User: How does a nanobody grip a surface crowded with negative charge? My target is a DUF4259 domain-containing protein from Actinomycetes, possibly just one domain of it.

Target: MSAWGTGPFENDDALDLVGEINDSQPDEIADLLTDILSLTDQEEEIDEVEGYEAFAACALLGVKLGRLEAEQPDVLDAVAKIPTEIVGALLPNARTMLTRILDDNSEFAELWIESGRLEKIRGEIGKIQRALR

Starting nanobody: QVQLVESGGGLVQAGGSLRLSCTASGRTSRFRTIAWFRQAPGKERDRVSAIARYVSATWYHDSVKGRFTISRDNAKNTVYLQMNSLKPEDTAVYYCAAFRTSSSSPDSSNVYWGQGTQVTVSS

Computed backbone of the complex, before any changes:
């Protein structure tokens, strides 16, 4: 695991996603975000990469809506490339994924439990949940 | 789980063409790269070509550059390998593989393999 903090962009998987968005066209970005946020079936396991990607994707939507802040230039560039018209359609799944990444079928959640930082990550996710309300 | 199904293999005379297809289903959000590999009898599996799923990036082995073209149709979760100017040396079982990262190096923890499709190029 290559994470240096608990924020949504403080890990390598999030930075890779941001880079992918910055290298993509608008319809590719829509497909990518839709796929990342499609893991809503609670019977299926989420691994740590899928968790970090969903965490970052939801944060990007919050920034796009003007309800979260980001200061990293590459994050701001990625947010600018997300087409405004797709955000509303992504929100129901995004809200579900914020619950999914902390549920019993999540290796992402197990990672934070094992590190003793579950409550800190829950706080970070709560900020995003409020932004996507 | 990701499932990959190849099609389009067959027998063709040297100089001919074939188009291979690789259709992905299941949890397709897990992969960022699809690559074609080939394995001739008695040889190791060799990487032929690769394509990124969400960015415009492709790679070709030198032995196929200019003859093979990889492309994708994300709406159908399908990757194609157009093989032109085929040579007997291209004879192999062709496999598609889906990779979680932009790397297409084989790794059992990060790769999903198809069943393979035979390509035979006769003189």
């Amino acid at each position: 695991m290559s994470a240096w903090g608990t924020g949504p962009f403080e890990n390598d998987d999030a930075l890779d996603l941001v880079g992918e968005i910055n290298d993509s066209q608008p319809d590719e970005i829509a497909d990518l975000l839709t796929d990342i946020l499609s893991l809503t079936d609670q019977e299926e396991e989420i691994d740590e990469v899928e968790g970090y990607e969903a965490f970052a994707a939801c944060a990007l939507l919050g920034v796009k809506l003007g309800r979260l802040e980001a200061e990293q230039p590459d994050v701001l560039d990625a947010v600018a490339k997300i087409p405004t018209e797709i955000v509303g359609a992504l929100l129901p799944n995004a809200r579900t994924m914020l619950t999914r990444i902390l549920d019993d079928n999540s290796e992402f959640a197990e990672l934070w439990i094992e590190s003793g930082r579950l409550e800190k990550i829950r706080g970070e996710i709560g900020k995003i949940q409020r932004a996507l309300r | 789980q990701v499932q990959l199904v190849e099609s389009g293999g067959g027998l063709v005379q040297a100089g001919g063409s074939l188009r291979l297809s690789c259709t992905a289903s299941g949890r397709t959000s897990r992969f960022r790269t699809i690559a074609w590999f080939r394995q001739a009898p008695g040889k190791e599996r060799d990487r032929v070509s690769a394509i990124a799923r969400y960015v415009s990036a492709t790679w070709y082995h030198d032995s196929v550059k200019g003859r093979f073209t990889i492309s994708r149709d994300n709406a159908k979760n399908t990757v194609y390998l157009q093989m032109n100017s085929l040579k007997p040396e291209d004879t192999a079982v062709y496999y598609c593989a889906a990779f979680r990262t932009s790397s297409s190096s084989p790794d059992s923890s990060n790769v999903y393999w198809g069943q393979g499709t035979q390509v035979t190029v006769s003189s």

Expert: It has to accommodate many carboxylates, with only a few nonpolar side chains among them. The target's helices present Glu20, Asp23, Glu28, Asp31, Asp35, Glu50 and Glu53 alongside Leu32, Ile36 and Val49, while its loops add Glu44, Glu45 and Asp47. Numbering is sequential along each chain and follows no antibody scheme. All structures and binding effects here are computed estimates that experiments would have to confirm.

User: Taking each mutant against the best design so far, how would you classify the effect of R53K with S104V on binding?

Expert: Increased, by prediction. In the binder's CDR2, Arg53 forms a salt bridge with the target's Asp35, which Lys53 only grazes. Position 104 in CDR3 makes no lasting contact as serine or valine. The contacts don't explain the gain, and both mutations carry forward.

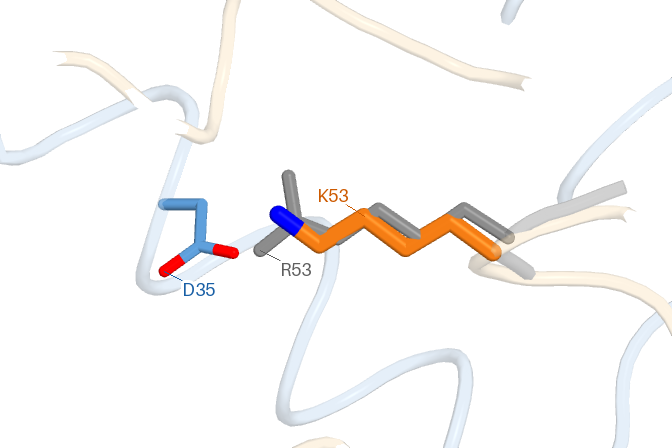
R53K beside the target's Asp35, with the old side chain gray, the new one orange and target residues blue. These views use one predicted model apiece and draw its polar contacts as dashes; the discussion ignores those that don't recur across predictions.

User: If the best design so far acquires R27G, Y54R and V55L, which way does binding move?

Expert: Sharply downward, most likely, with no reliable pose. The binder's Arg27, in CDR1, pairs with the target's Glu44 and Glu50, which glycine cannot do. Its Tyr54 lies against Glu20, Asp31, Leu32 and Asp35 and hydrogen-bonds to Asp35, while Val55 touches Asp23. Any of these changes could be responsible.

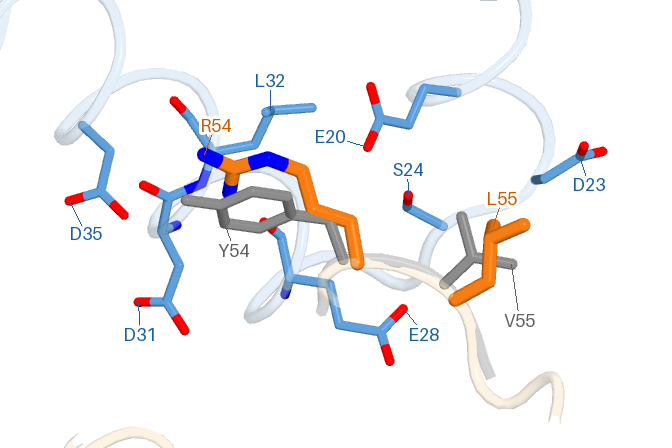
Y54R and V55L laid onto the earlier pose, near target Asp23, Asp31, Leu32 and Asp35.

User: Would you expect S102A, S109D and N110Y to help engagement?

Expert: Yes, they are predicted to help. None of these CDR3 positions holds a steady contact beforehand. Afterward, Ala102 rests against the target's Glu20, and the binder's Arg32 gains packing on Leu32 and Ile36. Closer nonpolar contact may be the benefit, though no single mutation can take credit. All three stay.

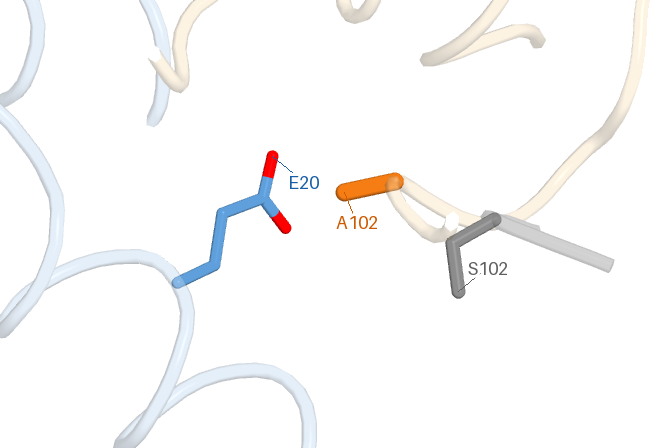
S102A beside target Glu20, with the old binder laid onto the new pose.

User: Would R30Y with R32E loosen the hold?

Expert: Yes, the predicted hold loosens greatly, and no convincing pose emerges. In CDR1, Arg30 forms salt bridges with the target's Asp47 and Glu50, and Arg32 with Glu20 and Glu53. Tyrosine removes a positive charge and glutamate reverses one, probably inviting repulsion.

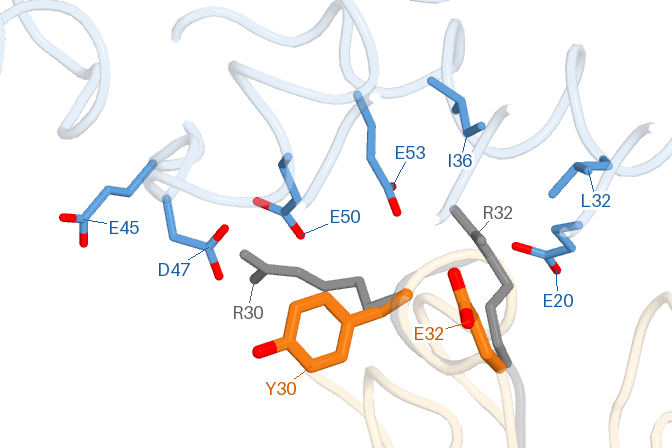
R30Y and R32E laid onto the earlier pose, near target Glu20, Asp47, Glu50 and Glu53.

User: Briefly, R27M with Y54V?

Expert: They severely impair predicted binding, leaving the placement uncertain. Methionine might mimic Arg27's packing on the target's Leu39, but not its salt bridge to Glu44. Valine lacks both Tyr54's broad ring and a hydroxyl to offer Asp35. Either loss could matter.

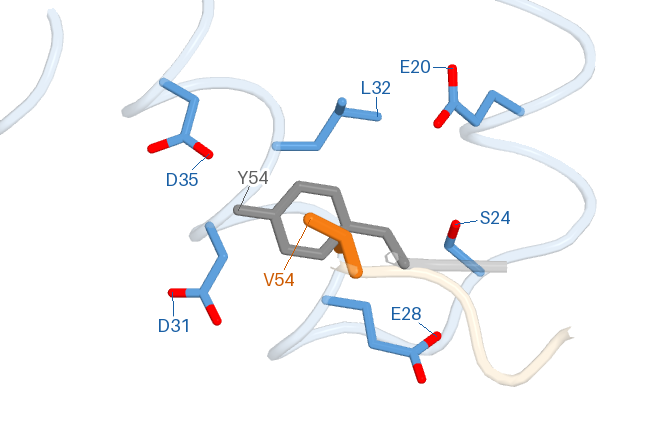
Y54V near target Asp31, Leu32 and Asp35.

User: Is binding increased, decreased or unchanged by R32I, Y54W and S56G?

Expert: Greatly decreased in the model, and the binder sits differently. Ile32 packs on the target's Asp31, Leu32 and Asp35, without arginine's salt bridges. Trp54 still hydrogen-bonds to Asp35 but now reaches Thr34 and Ser38. In CDR2, Ser56 skims Asp23, whereas Gly56 skims Asp31. The new packing apparently cannot replace the old arrangement.

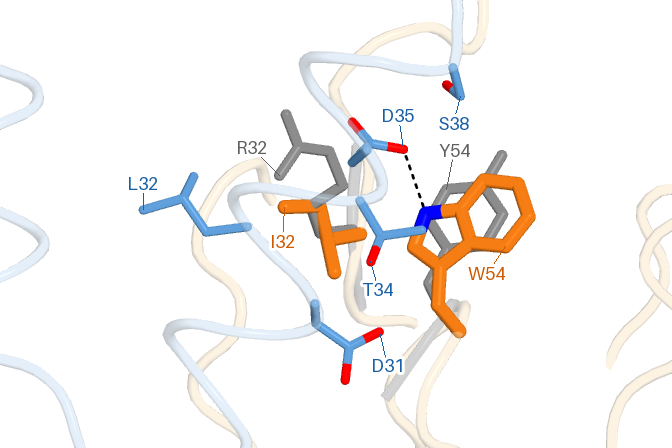
Y54W and R32I near target Asp31, Leu32, Thr34, Asp35 and Ser38, with the old binder laid onto the new pose.

User: Suppose the design takes on R27K, R32S and R100D. Where does binding go?

Expert: Steeply downward, most likely, and the pose is unresolved. Arg100, in CDR3, pairs with the target's Asp47 and leans on Val49, so aspartate there would face a like charge. Ser32 is too short and uncharged to stand in for arginine. Lys27 keeps its charge, but its own effect is hidden.

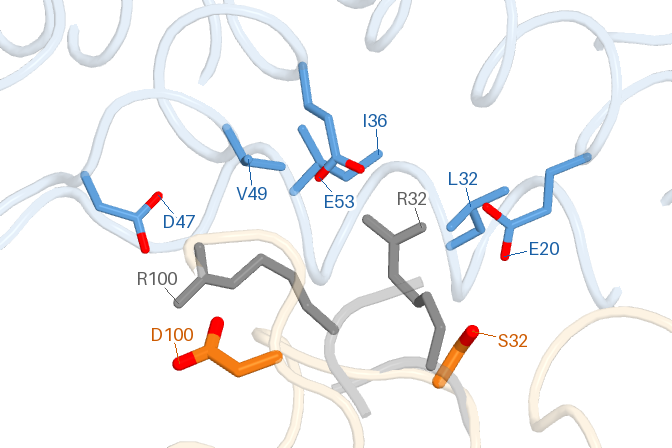
R32S and R100D laid onto the earlier pose, near target Glu20, Asp47, Val49 and Glu53.

User: Should R32K, S56T and R100I help the binder engage?

Expert: No, they are expected to hinder it. Lys32 keeps the salt bridges to the target's Glu20 and Glu53 but loses Leu32 and Ile36. Ile100 gives up Asp47 and Val49, and Ala102 leaves Glu20. New hydrogen bonds, from binder Thr56 to Glu28 and Asn74 to Asp31, seem insufficient compensation.

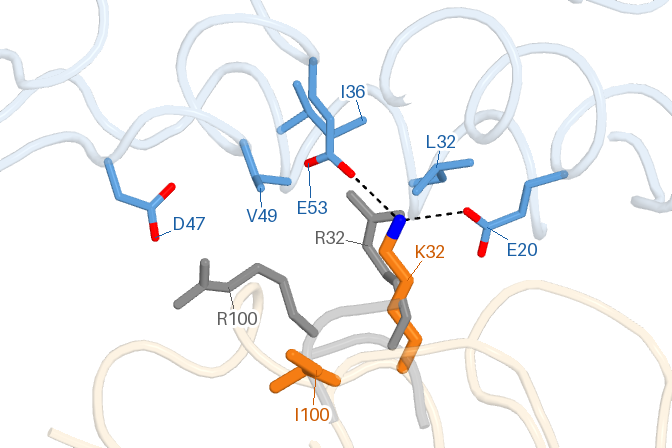
R32K and R100I near target Glu20, Leu32, Ile36, Asp47, Val49 and Glu53.

User: Do S56V and A102Q loosen the grip?

Expert: No, the computed grip is about the same. Val56 brushes the target's Asp23 as serine does, and Gln102 packs on Glu20 as alanine does. Both positions appear tolerant, but neither mutation is kept.

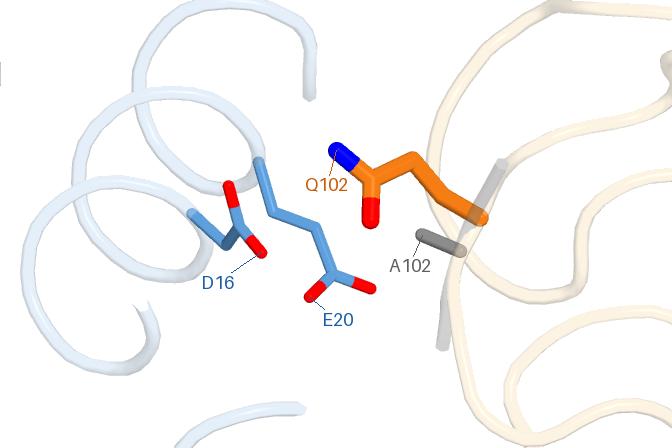
A102Q near target Asp16 and Glu20.

User: In short, A52P and binding?

Expert: It improves predicted binding and is kept. Neither alanine nor proline at this CDR2 position steadily touches the target, and some packing disappears: binder Arg27 on Leu39, Ser29 on Asp35 and Val55 on Glu20. Contacts don't account for the gain. Proline restricts the backbone, so it may steady the loop carrying Tyr54.

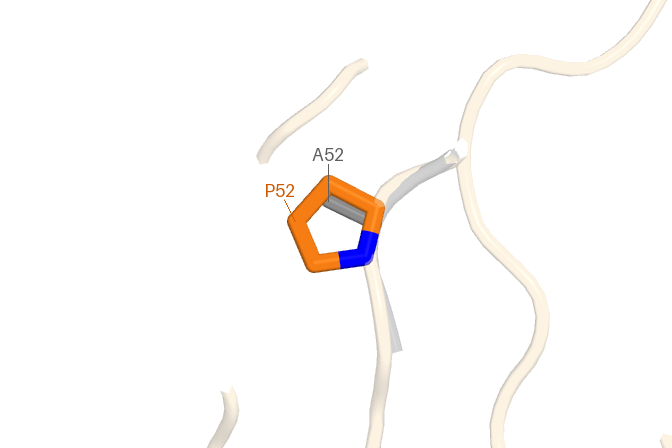
A52P, with no target residue close enough to draw.

User: How would you classify S56R?

Expert: Predicted binding is essentially unchanged, so serine stays. Ser56 now hydrogen-bonds to the target's Glu28. Arg56 packs on Gln25 and Glu28 and forms salt bridges with Asp27 and Glu28. The cost of desolvating the charges and ordering a flexible side chain may cancel that attraction.

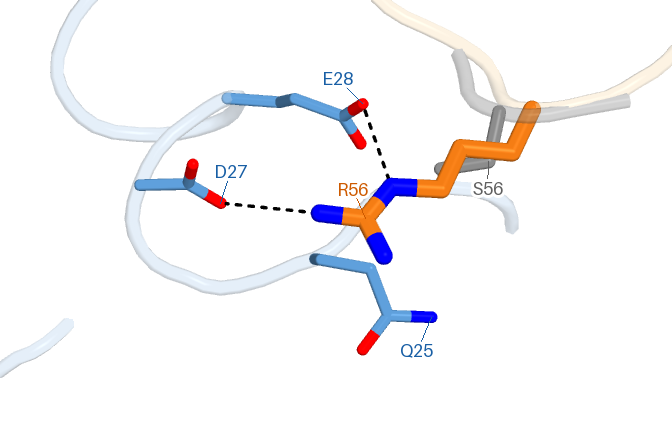
S56R near target Gln25, Asp27 and Glu28.

User: With R30K and Y54K added, which direction does binding take?

Expert: Far downward, most likely, with no trustworthy pose. Lysine keeps the charge that Arg30 offers the target's Glu50, but has a different reach and shape. At 54 it removes the ring lying across Asp31, Leu32 and Asp35. Extra positive charge does not appear to make up for a changed fit.

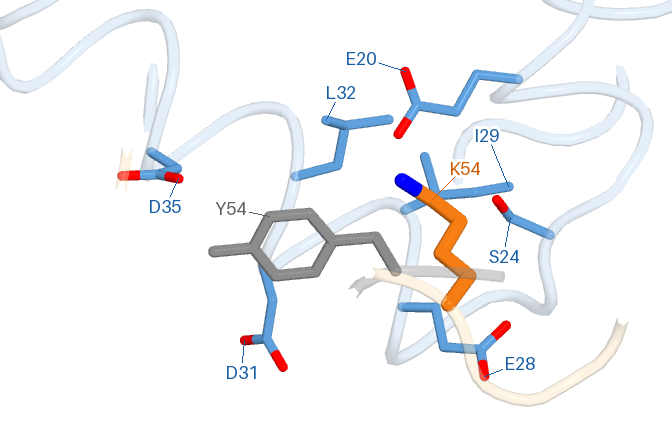
Y54K laid onto the earlier pose, near target Asp31, Leu32 and Asp35.

User: Would you expect R32M to help?

Expert: No, it should hinder engagement badly, and the model cannot place the binder with confidence. Methionine is long enough that it might pack on the target's Leu32 and Ile36, but it cannot form salt bridges with Glu20 and Glu53. As a lone mutation, it ties the loss directly to the binder's Arg32, probably through its charged tip.

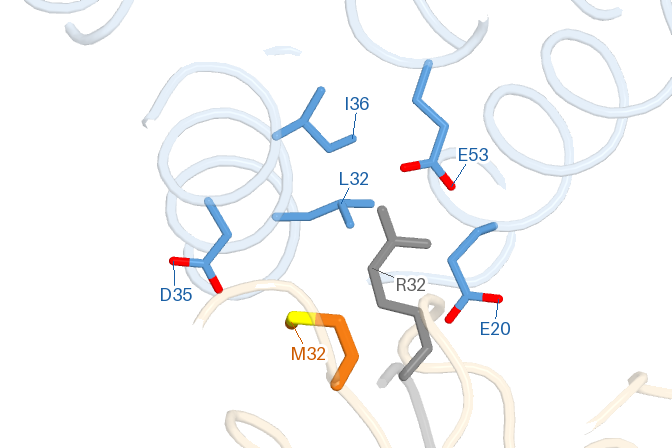
R32M near target Glu20, Leu32, Ile36 and Glu53.

User: Would R32K with Y54I weaken the hold?

Expert: Yes, drastically in the prediction, with no dependable pose. The earlier Lys32 mutant retains its salt bridges and suffers less. This one also loses Tyr54's ring and its hydrogen bond to the target's Asp35, which may explain the steeper fall, though the mutants differ elsewhere too.

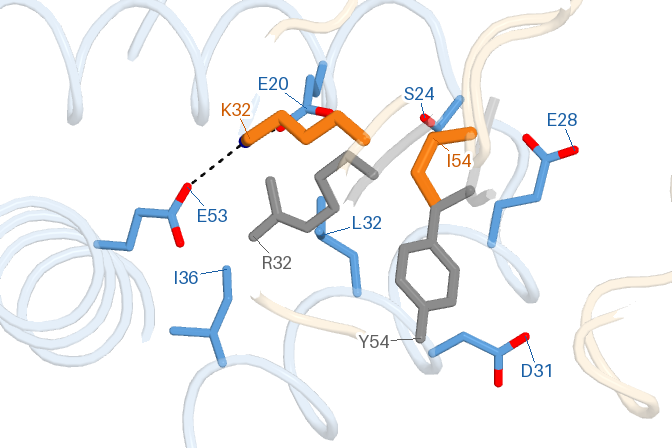
Y54I and R32K near target Glu20, Asp31, Leu32, Ile36 and Glu53.

User: Briefly, S103T?

Expert: No appreciable effect is predicted. Neither side chain at this CDR3 position stays in touch with the target, so the added methyl presumably has little to act on. Serine remains.

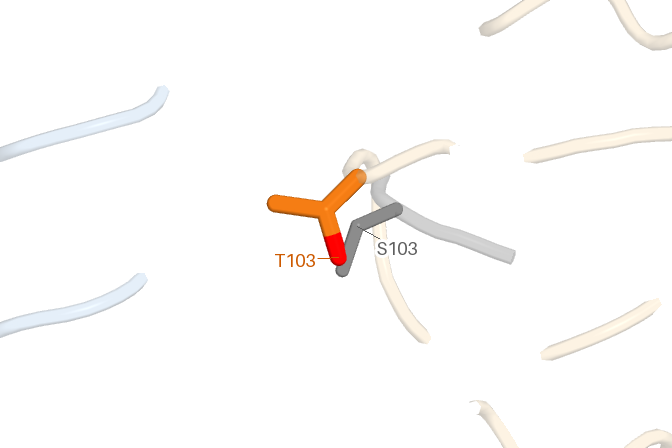
S103T, with no target residue near enough to show.

User: Do R30E, R32A and Y110K increase binding, decrease it or leave it unchanged?

Expert: A large decrease is predicted, without a credible pose. Glu30 would confront the target's Glu50, arginine's former partner, and Ala32 cannot reach Glu20 or Glu53. Tyr110 has no steady contact to lose, so the CDR1 mutations are the likelier cause.

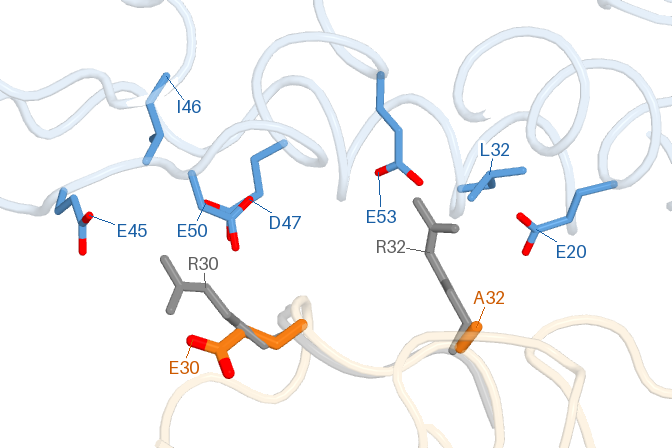
R32A and R30E laid onto the earlier pose, near target Glu20, Glu50 and Glu53.

User: Which design comes out best, and what does this target want?

Expert: The best carries A52P, R53K, S102A, S104V, S109D and N110Y. Its modelled interface is confident, and its predicted binding far exceeds that of the start.

Final nanobody: QVQLVESGGGLVQAGGSLRLSCTASGRTSRFRTIAWFRQAPGKERDRVSAIPKYVSATWYHDSVKGRFTISRDNAKNTVYLQMNSLKPEDTAVYYCAAFRTASVSPDSDYVYWGQGTQVTVSS

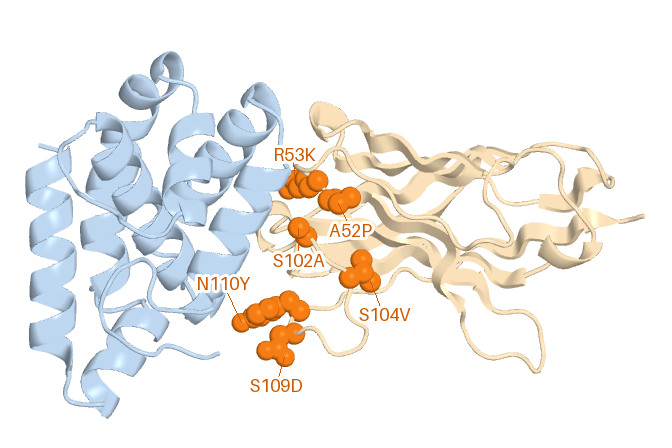
The whole final complex, with the target pale blue, the binder pale orange and side chains that differ from the start as orange spheres.

The predictions most clearly favor arginine at binder position 32, pairing with the target's Glu20 and Glu53 while packing on Leu32 and Ile36. They also favor Tyr54 against Asp31, Leu32 and Asp35, Arg27 at Glu44 and Glu50, Arg30 at Glu50, and Arg100 at Asp47 and Val49, although these four are only ever replaced alongside other mutations. In the final model, Lys53 also pairs with Asp35, and framework Arg72 with Glu28.

Around that core, they favor proline at 52 and allow some variety at 56, 102 and 103. They argue against neutral or acidic replacements for the CDR1 arginines and Arg100, against giving up Tyr54, and against assuming that another positive charge will help simply because the target is acidic.